Scientist: The target is a protein-tyrosine-phosphatase from Gemmatimonadota, possibly just one domain of it: MSEGRRETPDLARVRNLLFVCTGNTCRSPMAEVLARAALAARLPDVAVESAGTFAAPGVPAAEDARAVTARHGLDLEDHRSRPLTPDMAARADLVLCMSESHRRSASELGAGGRAVLLSHYLPEGDPLRDRSIVDPVGGGPEAYRDAFEVLERAVDDLAARLIQARAGRPGRRDED

The starting binder is a nanobody: EVQLVESGGGLVQAGGSLRLSCVASGIILAESLNAWYRQPPGNERDWVATIFGSVTEYADSVKGRFTVSRDNAKNTLYLQMNSLEPEDTATYYCWDSLAQIWGQGTLVTVSS

The predicted pose of the binder on its target:
């Protein structure tokens, strides 16, 4: 008997990713730069953005988020936070949420079933799969390192699935 | 109607202090992320400070001098500005994330 939930969105058609957390200064900016880097060589046509459910516009990424990201050869210095809007939710093909509350908010703003937990893309058997990604705010550099590593694993798996889905549909972009 | 109204701006000498207020109607500030911004003459609006729950964050240029706070009973956001410098001259705005709106602004002029 098939599962009682709907199938995930057709990954071969994904062209716009939106990562969502609360303030858009910690988890979602880190996920954004990780995804942009992971997809750059194989799927450069995929747009990657991030936003926050309770964000002030124009705020830089948190110092510890910038620090851990730089240690891994990526750059968050130009990130500026953005409030999540209905237009963003509507444009994204997949909305990748750090927690269940983020997923619900994005779904209600118009993403519907396209809003999913990012941790769903952790490998089967990973104990953090389908759980909220812990908010590192207030936890110091170690908490940011731990969050970054979870984000990296989930984003790497997501990127692999996107690449595989595109390869399973020969490159007829006008059919997307 | 949802509104944010800033007040408390004015002319102050360098080294002085001011407290800005932002009174909200039609929304409950305690349930939201709130922020202060400033727009210096001829420049873009820059982020100053954020409060969400018990967490506060500040732009580097104001750390140690400015304090953001909220009085939930009065539904009012505050910005306490100490050790003011001429570079702090700007129109100050408040922002509410739940309603995604700006206030009208209050002018602060810091004379040398």
């Amino acid at each position: 008997m098939s599962e009682g939930r709907r199938e995930t969105p057709d990954l071969a058609r994904v062209r716009n990713l939106l990562f969502v957390c609360t303030g858009n200064t910690c988890r979602s900016p880190m996920a954004e730069v990780l995804a942009r880097a992971a997809l750059a060589a194989r799927l450069p046509d995929v747009a990657v953005e991030s936003a926050g459910t309770f964000a002030a516009p124009g705020v830089p990424a948190a110092e510890d988020a910038r620090a851990v990201t730089a240690r891994h050869g990526l750059d968050l210095e130009d990130h500026r936070s953005r409030p999540l809007t209905p237009d963003m939710a509507a444009r994204a093909d997949l909305v990748l949420c750090m927690s269940e509350s983020h997923r619900r908010s994005a779904s209600e703003l118009g993403a519907g079933g396209r809003a999913v937990l990012l941790s769903h893309y952790l490998p089967e058997g990973d104990p953090l799969r389908d759980r909220s990604i812990v908010d590192p705010v207030g936890g110091g550099p170690e908490a940011y390192r731990d969050a970054f590593e979870v984000l990296e694993r989930a984003v790497d798996d997501l990127a692999a699935r996107l690449i595989q889905a595109r390869a399973g549909r020969p490159g007829r972009r006008d059919e997307d | 109607e949802v509104q944010l109204v800033e007040s408390g701006g004015g002319l102050v000498q360098a080294g002085g202090s001011l407290r800005l207020s932002c009174v909200a109607s039609g929304i409950i500030l305690a349930e939201s992320l709130n922020a202060w911004y400033r727009q210096p003459p001829g420049n873009e609006r820059d982020w100053v400070a954020t409060i969400f729950g018990s967490v506060t964050e500040y732009a580097d240029s104001v750390k140690g001098r400015f304090t953001v706070s909220r009085d939930n009973a009065k539904n009012t956001l505050y910005l306490q500005m100490n050790s003011l410098e001429p570079e702090d001259t700007a129109t100050y705005y408040c922002w509410d994330s739940l309603a995604q709106i700006w206030g009208q602004g209050t002018l602060v002029t810091v004379s040398s």

Where do they meet?

Colleague: On target loops, mainly from Phe54 to Pro60. The nanobody's Leu33, Phe52, Ser97 and Leu98 gather around target Phe54, its Tyr37, Trp95 and Trp102 meet target Pro57, and its Trp47 covers target Val59 and Pro60. Numbering is sequential along each chain, not by an antibody scheme. All structures and binding effects here are computed from models of the complex, not measured.

Scientist: Call the best design so far the template. The first mutant changes phenylalanine 52 to tyrosine and serine 97 to lysine. Both original residues touch target Phe54, and Phe52 also meets Thr22. What happens?

Colleague: The pair is predicted to weaken binding. No reliable pose emerges, so neither mutation can be singled out.

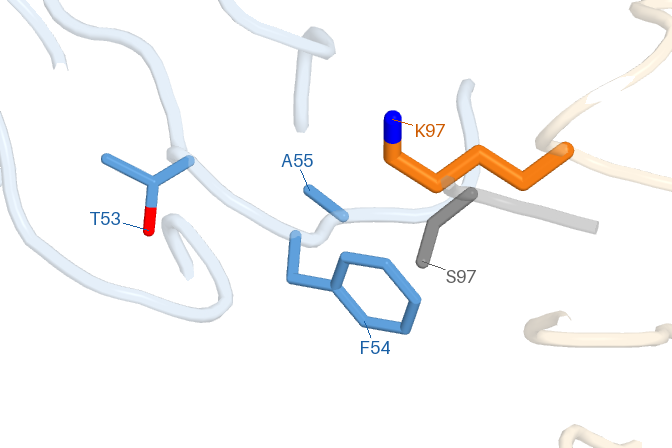
Serine 97 to lysine near target Thr53, Phe54 and Ala55, with the old side chain gray, the new one orange and target residues blue. Only one of the repeated predictions is pictured each time, with dashes for its possible hydrogen bonds; the discussion ignores those that don't recur across predictions.

Scientist: What about threonine 50 to valine, in CDR2? The threonine only grazes target Ala56 and Val59.

Colleague: The predicted effect is strongly positive, and this becomes the template. Valine grazes the same residues, so the contacts don't explain the gain. Replacing a hydroxyl with a methyl may suit these nonpolar neighbors while preserving the shape.

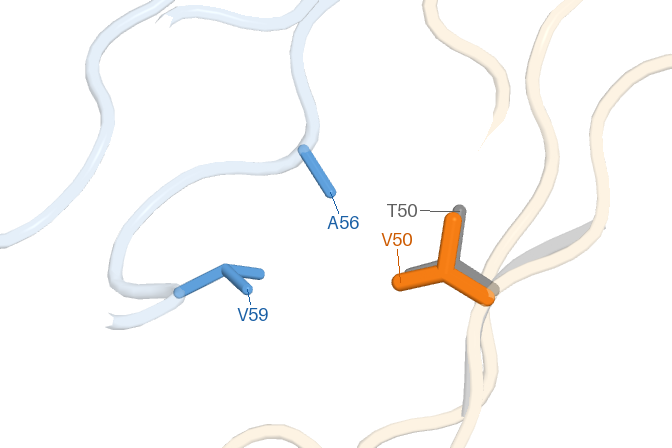
Threonine 50 to valine beside target Ala56 and Val59.

Scientist: And glutamate 57 to tryptophan? That CDR2 glutamate has no consistent contact with the target.

Colleague: Predicted binding is essentially unchanged, so the template stays. The tryptophan only brushes target Val59, probably too lightly to matter.

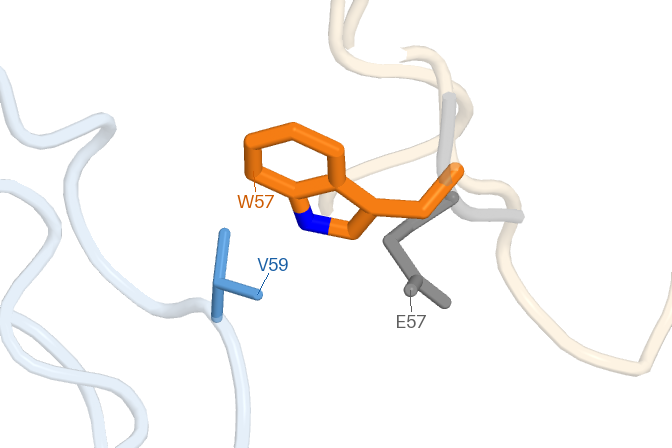
Glutamate 57 to tryptophan near target Val59.

Scientist: Take leucine 33 to tryptophan with valine 50 to tyrosine. Leu33, in CDR1, rests against target Phe54, Ala55 and Ala56, while Val50 skims Ala56 and Val59.

Colleague: Together they are predicted to weaken binding greatly, and the model finds no convincing placement. Two larger rings may overcrowd the area around target Ala56, though either could be responsible.

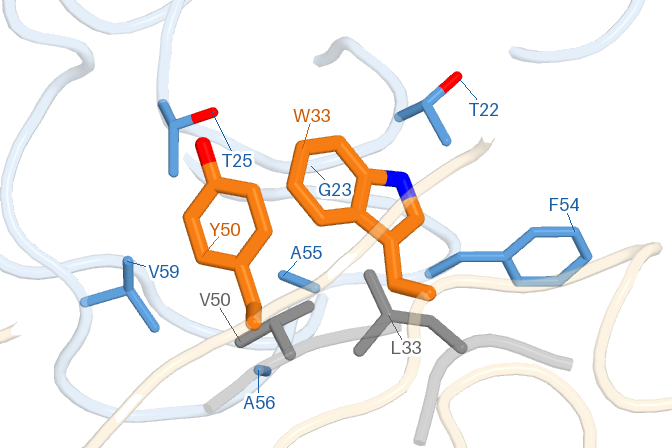
Leucine 33 to tryptophan and valine 50 to tyrosine, with target residues including Phe54, Ala56 and Val59.

Scientist: How does phenylalanine 52 to arginine fare? The ring lies against target Thr22 and Phe54.

Colleague: Its predicted effect is strongly negative. Arginine makes only glancing contact with Thr22 and Gly23 and loses Phe54. A flexible, charged chain seems a poor substitute for ring-against-ring packing.

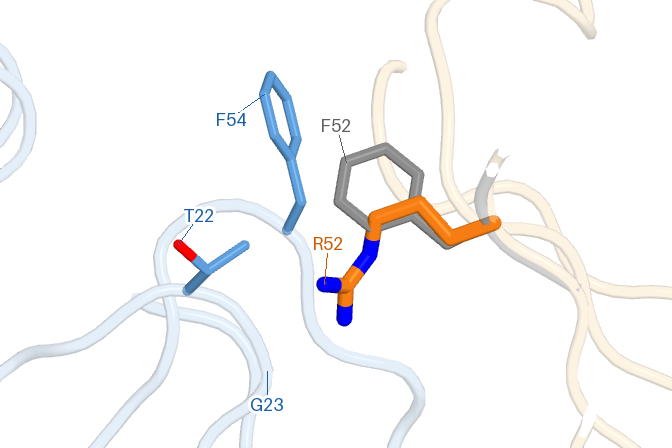
Phenylalanine 52 to arginine near target Thr22, Gly23 and Phe54.

Scientist: Suppose we change leucine 33 to glutamine, where the leucine touches target Phe54 through Ala56.

Colleague: That is predicted to weaken binding sharply. Gln33 forms a hydrogen bond to the target backbone at Ala56, and the nanobody's Ser97 gains one at Ala55, but the leucine's packing disappears. Backbone bonds apparently don't repay the loss of that close nonpolar fit.

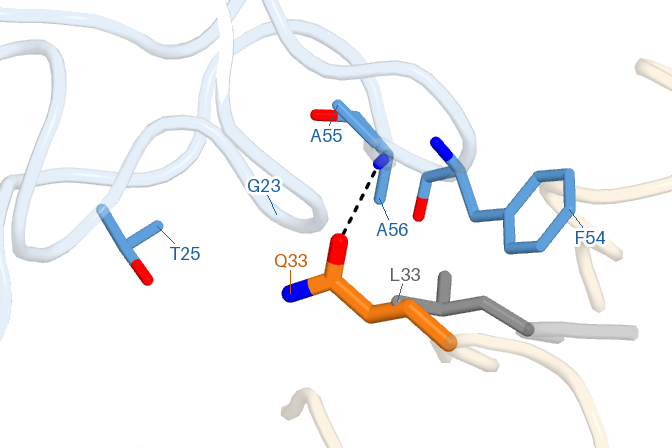
Leucine 33 to glutamine, with target residues including Phe54, Ala55 and Ala56.

Scientist: What of glutamate 31 to aspartate? This CDR1 residue just grazes target Phe54.

Colleague: The predicted effect is about neutral, and the mutation isn't kept. Aspartate retains both the charge and the faint contact, suggesting that the extra length matters little.

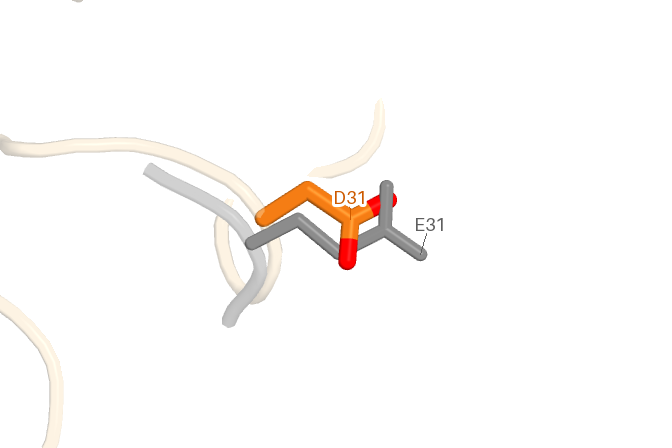
Glutamate 31 to aspartate, with no target residue close enough to be drawn.

Scientist: Now glutamate 31 to leucine, with phenylalanine 52 to isoleucine. Glu31 skims target Phe54, and Phe52 sits against it and Thr22.

Colleague: A large negative effect is predicted. Leu31 makes no lasting contact, and Ile52 only brushes Thr22. Losing the ring's contact with Phe54 is a plausible cause, as with arginine, but this pair doesn't isolate it.

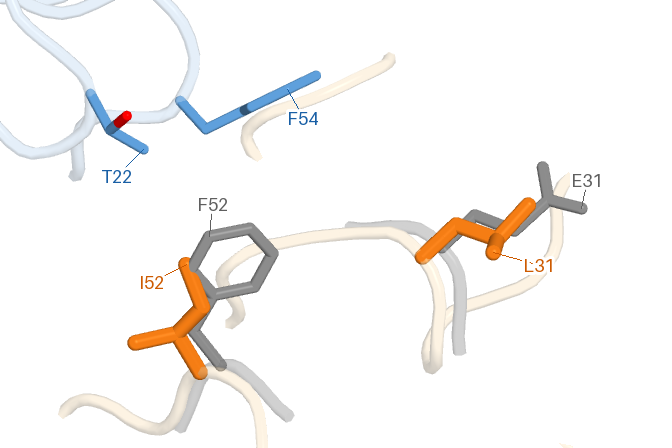
Phenylalanine 52 to isoleucine and glutamate 31 to leucine, with target Thr22 and Phe54.

Scientist: Consider serine 32 to asparagine plus leucine 33 to isoleucine. The serine lightly touches target Phe54, and the leucine spans Phe54 through Ala56.

Colleague: This mutant is predicted to weaken binding substantially, and its pose is uncertain. Isoleucine branches closer to the backbone than leucine and may fit differently, but the asparagine could also be the cause.

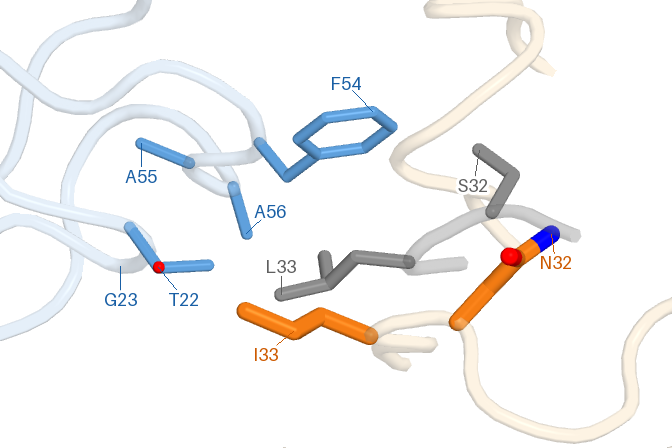
Leucine 33 to isoleucine and serine 32 to asparagine, with target residues including Phe54, Ala55 and Ala56.

Scientist: In CDR3, Ser97 sits against target Phe54. What does serine 97 to leucine do?

Colleague: The predicted effect is markedly negative. Leu97 still meets Phe54, but the nanobody's Phe52 loses target Thr22, its Trp95 loses Pro83, and its Leu98 loses Phe54. The added bulk probably pushes the surrounding interface out of position.

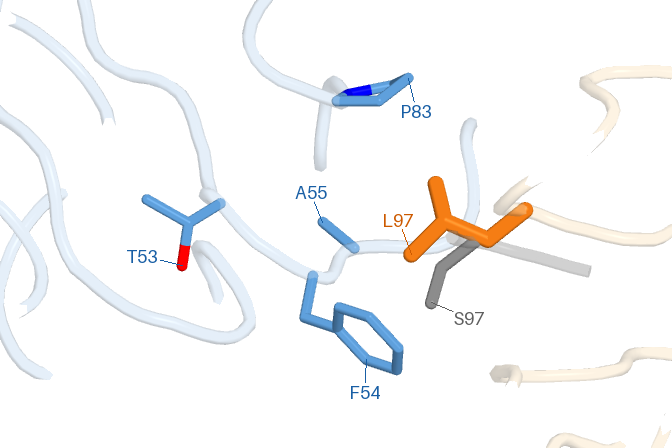
Serine 97 to leucine near target Thr53, Phe54, Ala55 and Pro83.

Scientist: And leucine 33 to phenylalanine with glutamine 100 to histidine? Leu33 lies along target Phe54 through Ala56, and Gln100 hydrogen-bonds to the backbone of target Leu84.

Colleague: They are predicted to weaken binding severely, leaving no dependable pose. Crowding at 33, loss of the glutamine's bond, or both could account for it.

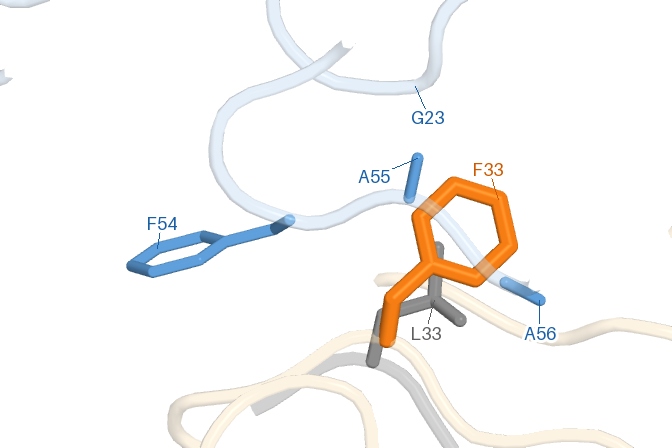
Leucine 33 to phenylalanine near target Gly23, Phe54, Ala55 and Ala56.

Scientist: How about alanine 35 to glutamine with phenylalanine 52 to isoleucine? Ala35 has slight contact with target Ala56, while Phe52 meets Thr22 and Phe54.

Colleague: The predicted effect is very negative, with no trustworthy arrangement of the complex. Glutamine may lack room, and the ring at 52 is gone too, so their contributions can't be separated.

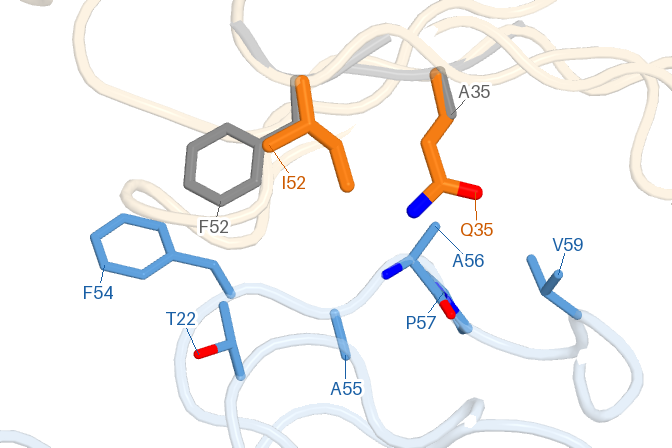
Phenylalanine 52 to isoleucine and alanine 35 to glutamine, laid onto the template's pose, with target residues including Thr22, Phe54 and Ala56.

Scientist: Take tryptophan 95 to tyrosine with serine 97 to glycine. Trp95 hydrogen-bonds to the backbone of target Ala55 and touches Ala56, Pro57 and Pro83. Ser97 contacts Phe54.

Colleague: This pair is predicted to strengthen binding, and both mutations enter the template. Tyr95 keeps the hydrogen bond and the packing against Ala56 and Pro57, but gives up Pro83. Gly97 skims Thr53, Phe54 and Ala55. Smaller residues may let CDR3 settle against the loop, though neither earns the credit alone.

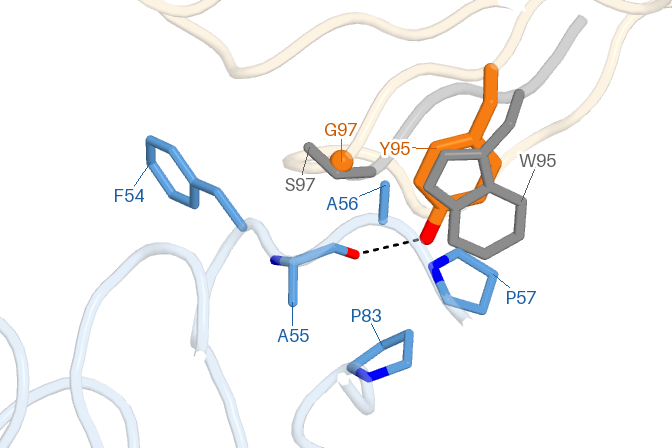
Tryptophan 95 to tyrosine and serine 97 to glycine, with target Phe54 through Pro57 and Pro83.

Scientist: On that template, Leu33 contacts target Phe54 and Ala56. What about leucine 33 to phenylalanine by itself?

Colleague: It is predicted to weaken binding greatly. The ring lies against Thr22 and Gly23 instead, suggesting that it cannot fit the space leucine fills.

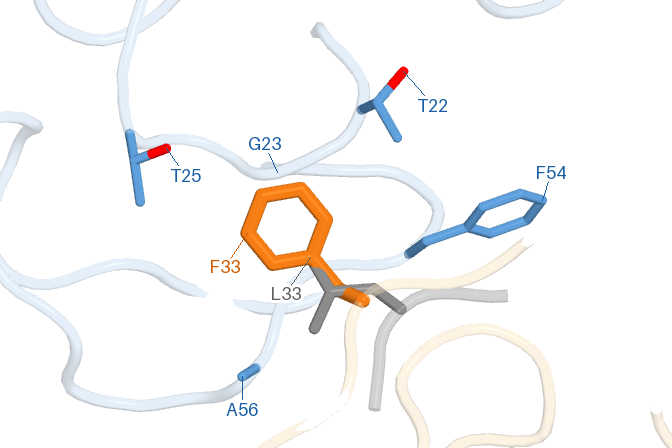
Leucine 33 to phenylalanine, with target residues including Thr22, Gly23, Phe54 and Ala56.

Scientist: And leucine 98 to alanine? That CDR3 leucine leans on target Phe54.

Colleague: The predicted effect is positive, so it joins the template. Alanine still packs against Phe54. The contacts don't reveal why it helps, though less crowding around the ring is plausible.

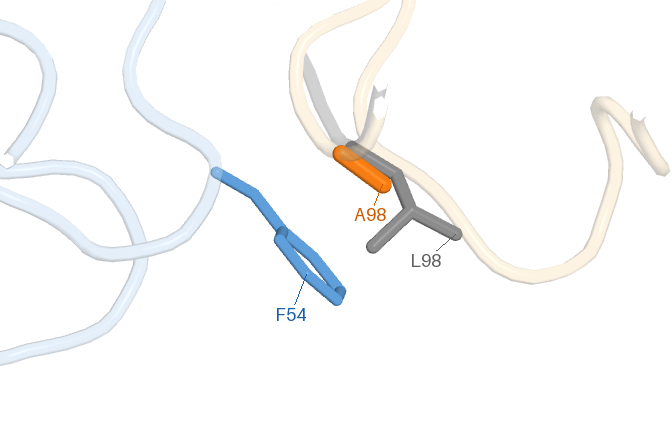
Leucine 98 to alanine beside target Phe54.

Scientist: Which design comes out best overall?

Colleague: The one carrying Val50, Tyr95, Gly97 and Ala98. It has a confidently modelled interface and is predicted to bind far better than the start: EVQLVESGGGLVQAGGSLRLSCVASGIILAESLNAWYRQPPGNERDWVAVIFGSVTEYADSVKGRFTVSRDNAKNTLYLQMNSLEPEDTATYYCYDGAAQIWGQGTLVTVSS

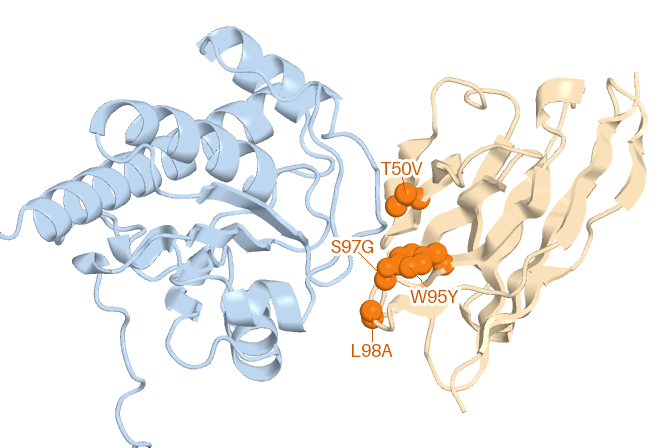
The final complex, with the target pale blue, the nanobody pale orange and side chains that differ from the start as orange spheres.

Scientist: So what does this target want from a binder?

Colleague: The predictions favor a close, largely nonpolar fit along its Phe54 to Pro60 loop. Around target Phe54, they favor leucine at nanobody position 33, phenylalanine at 52 and small residues at 97 and 98. Valine suits position 50, beside target Ala56 and Val59.

The nanobody's Tyr37, Tyr95 and Trp102 surround target Pro57, with the tyrosines hydrogen-bonding to the loop's backbone. Its Trp47 covers target Val59 and Pro60, its Val55 meets Val137, and its Gln100 bonds to the backbone of Leu84, although the need for each of these isn't tested individually.

Tryptophan at 57 and aspartate at 31 make little predicted difference. The models argue against a ring or a polar amide at 33, giving up phenylalanine at 52, and adding bulk at 97.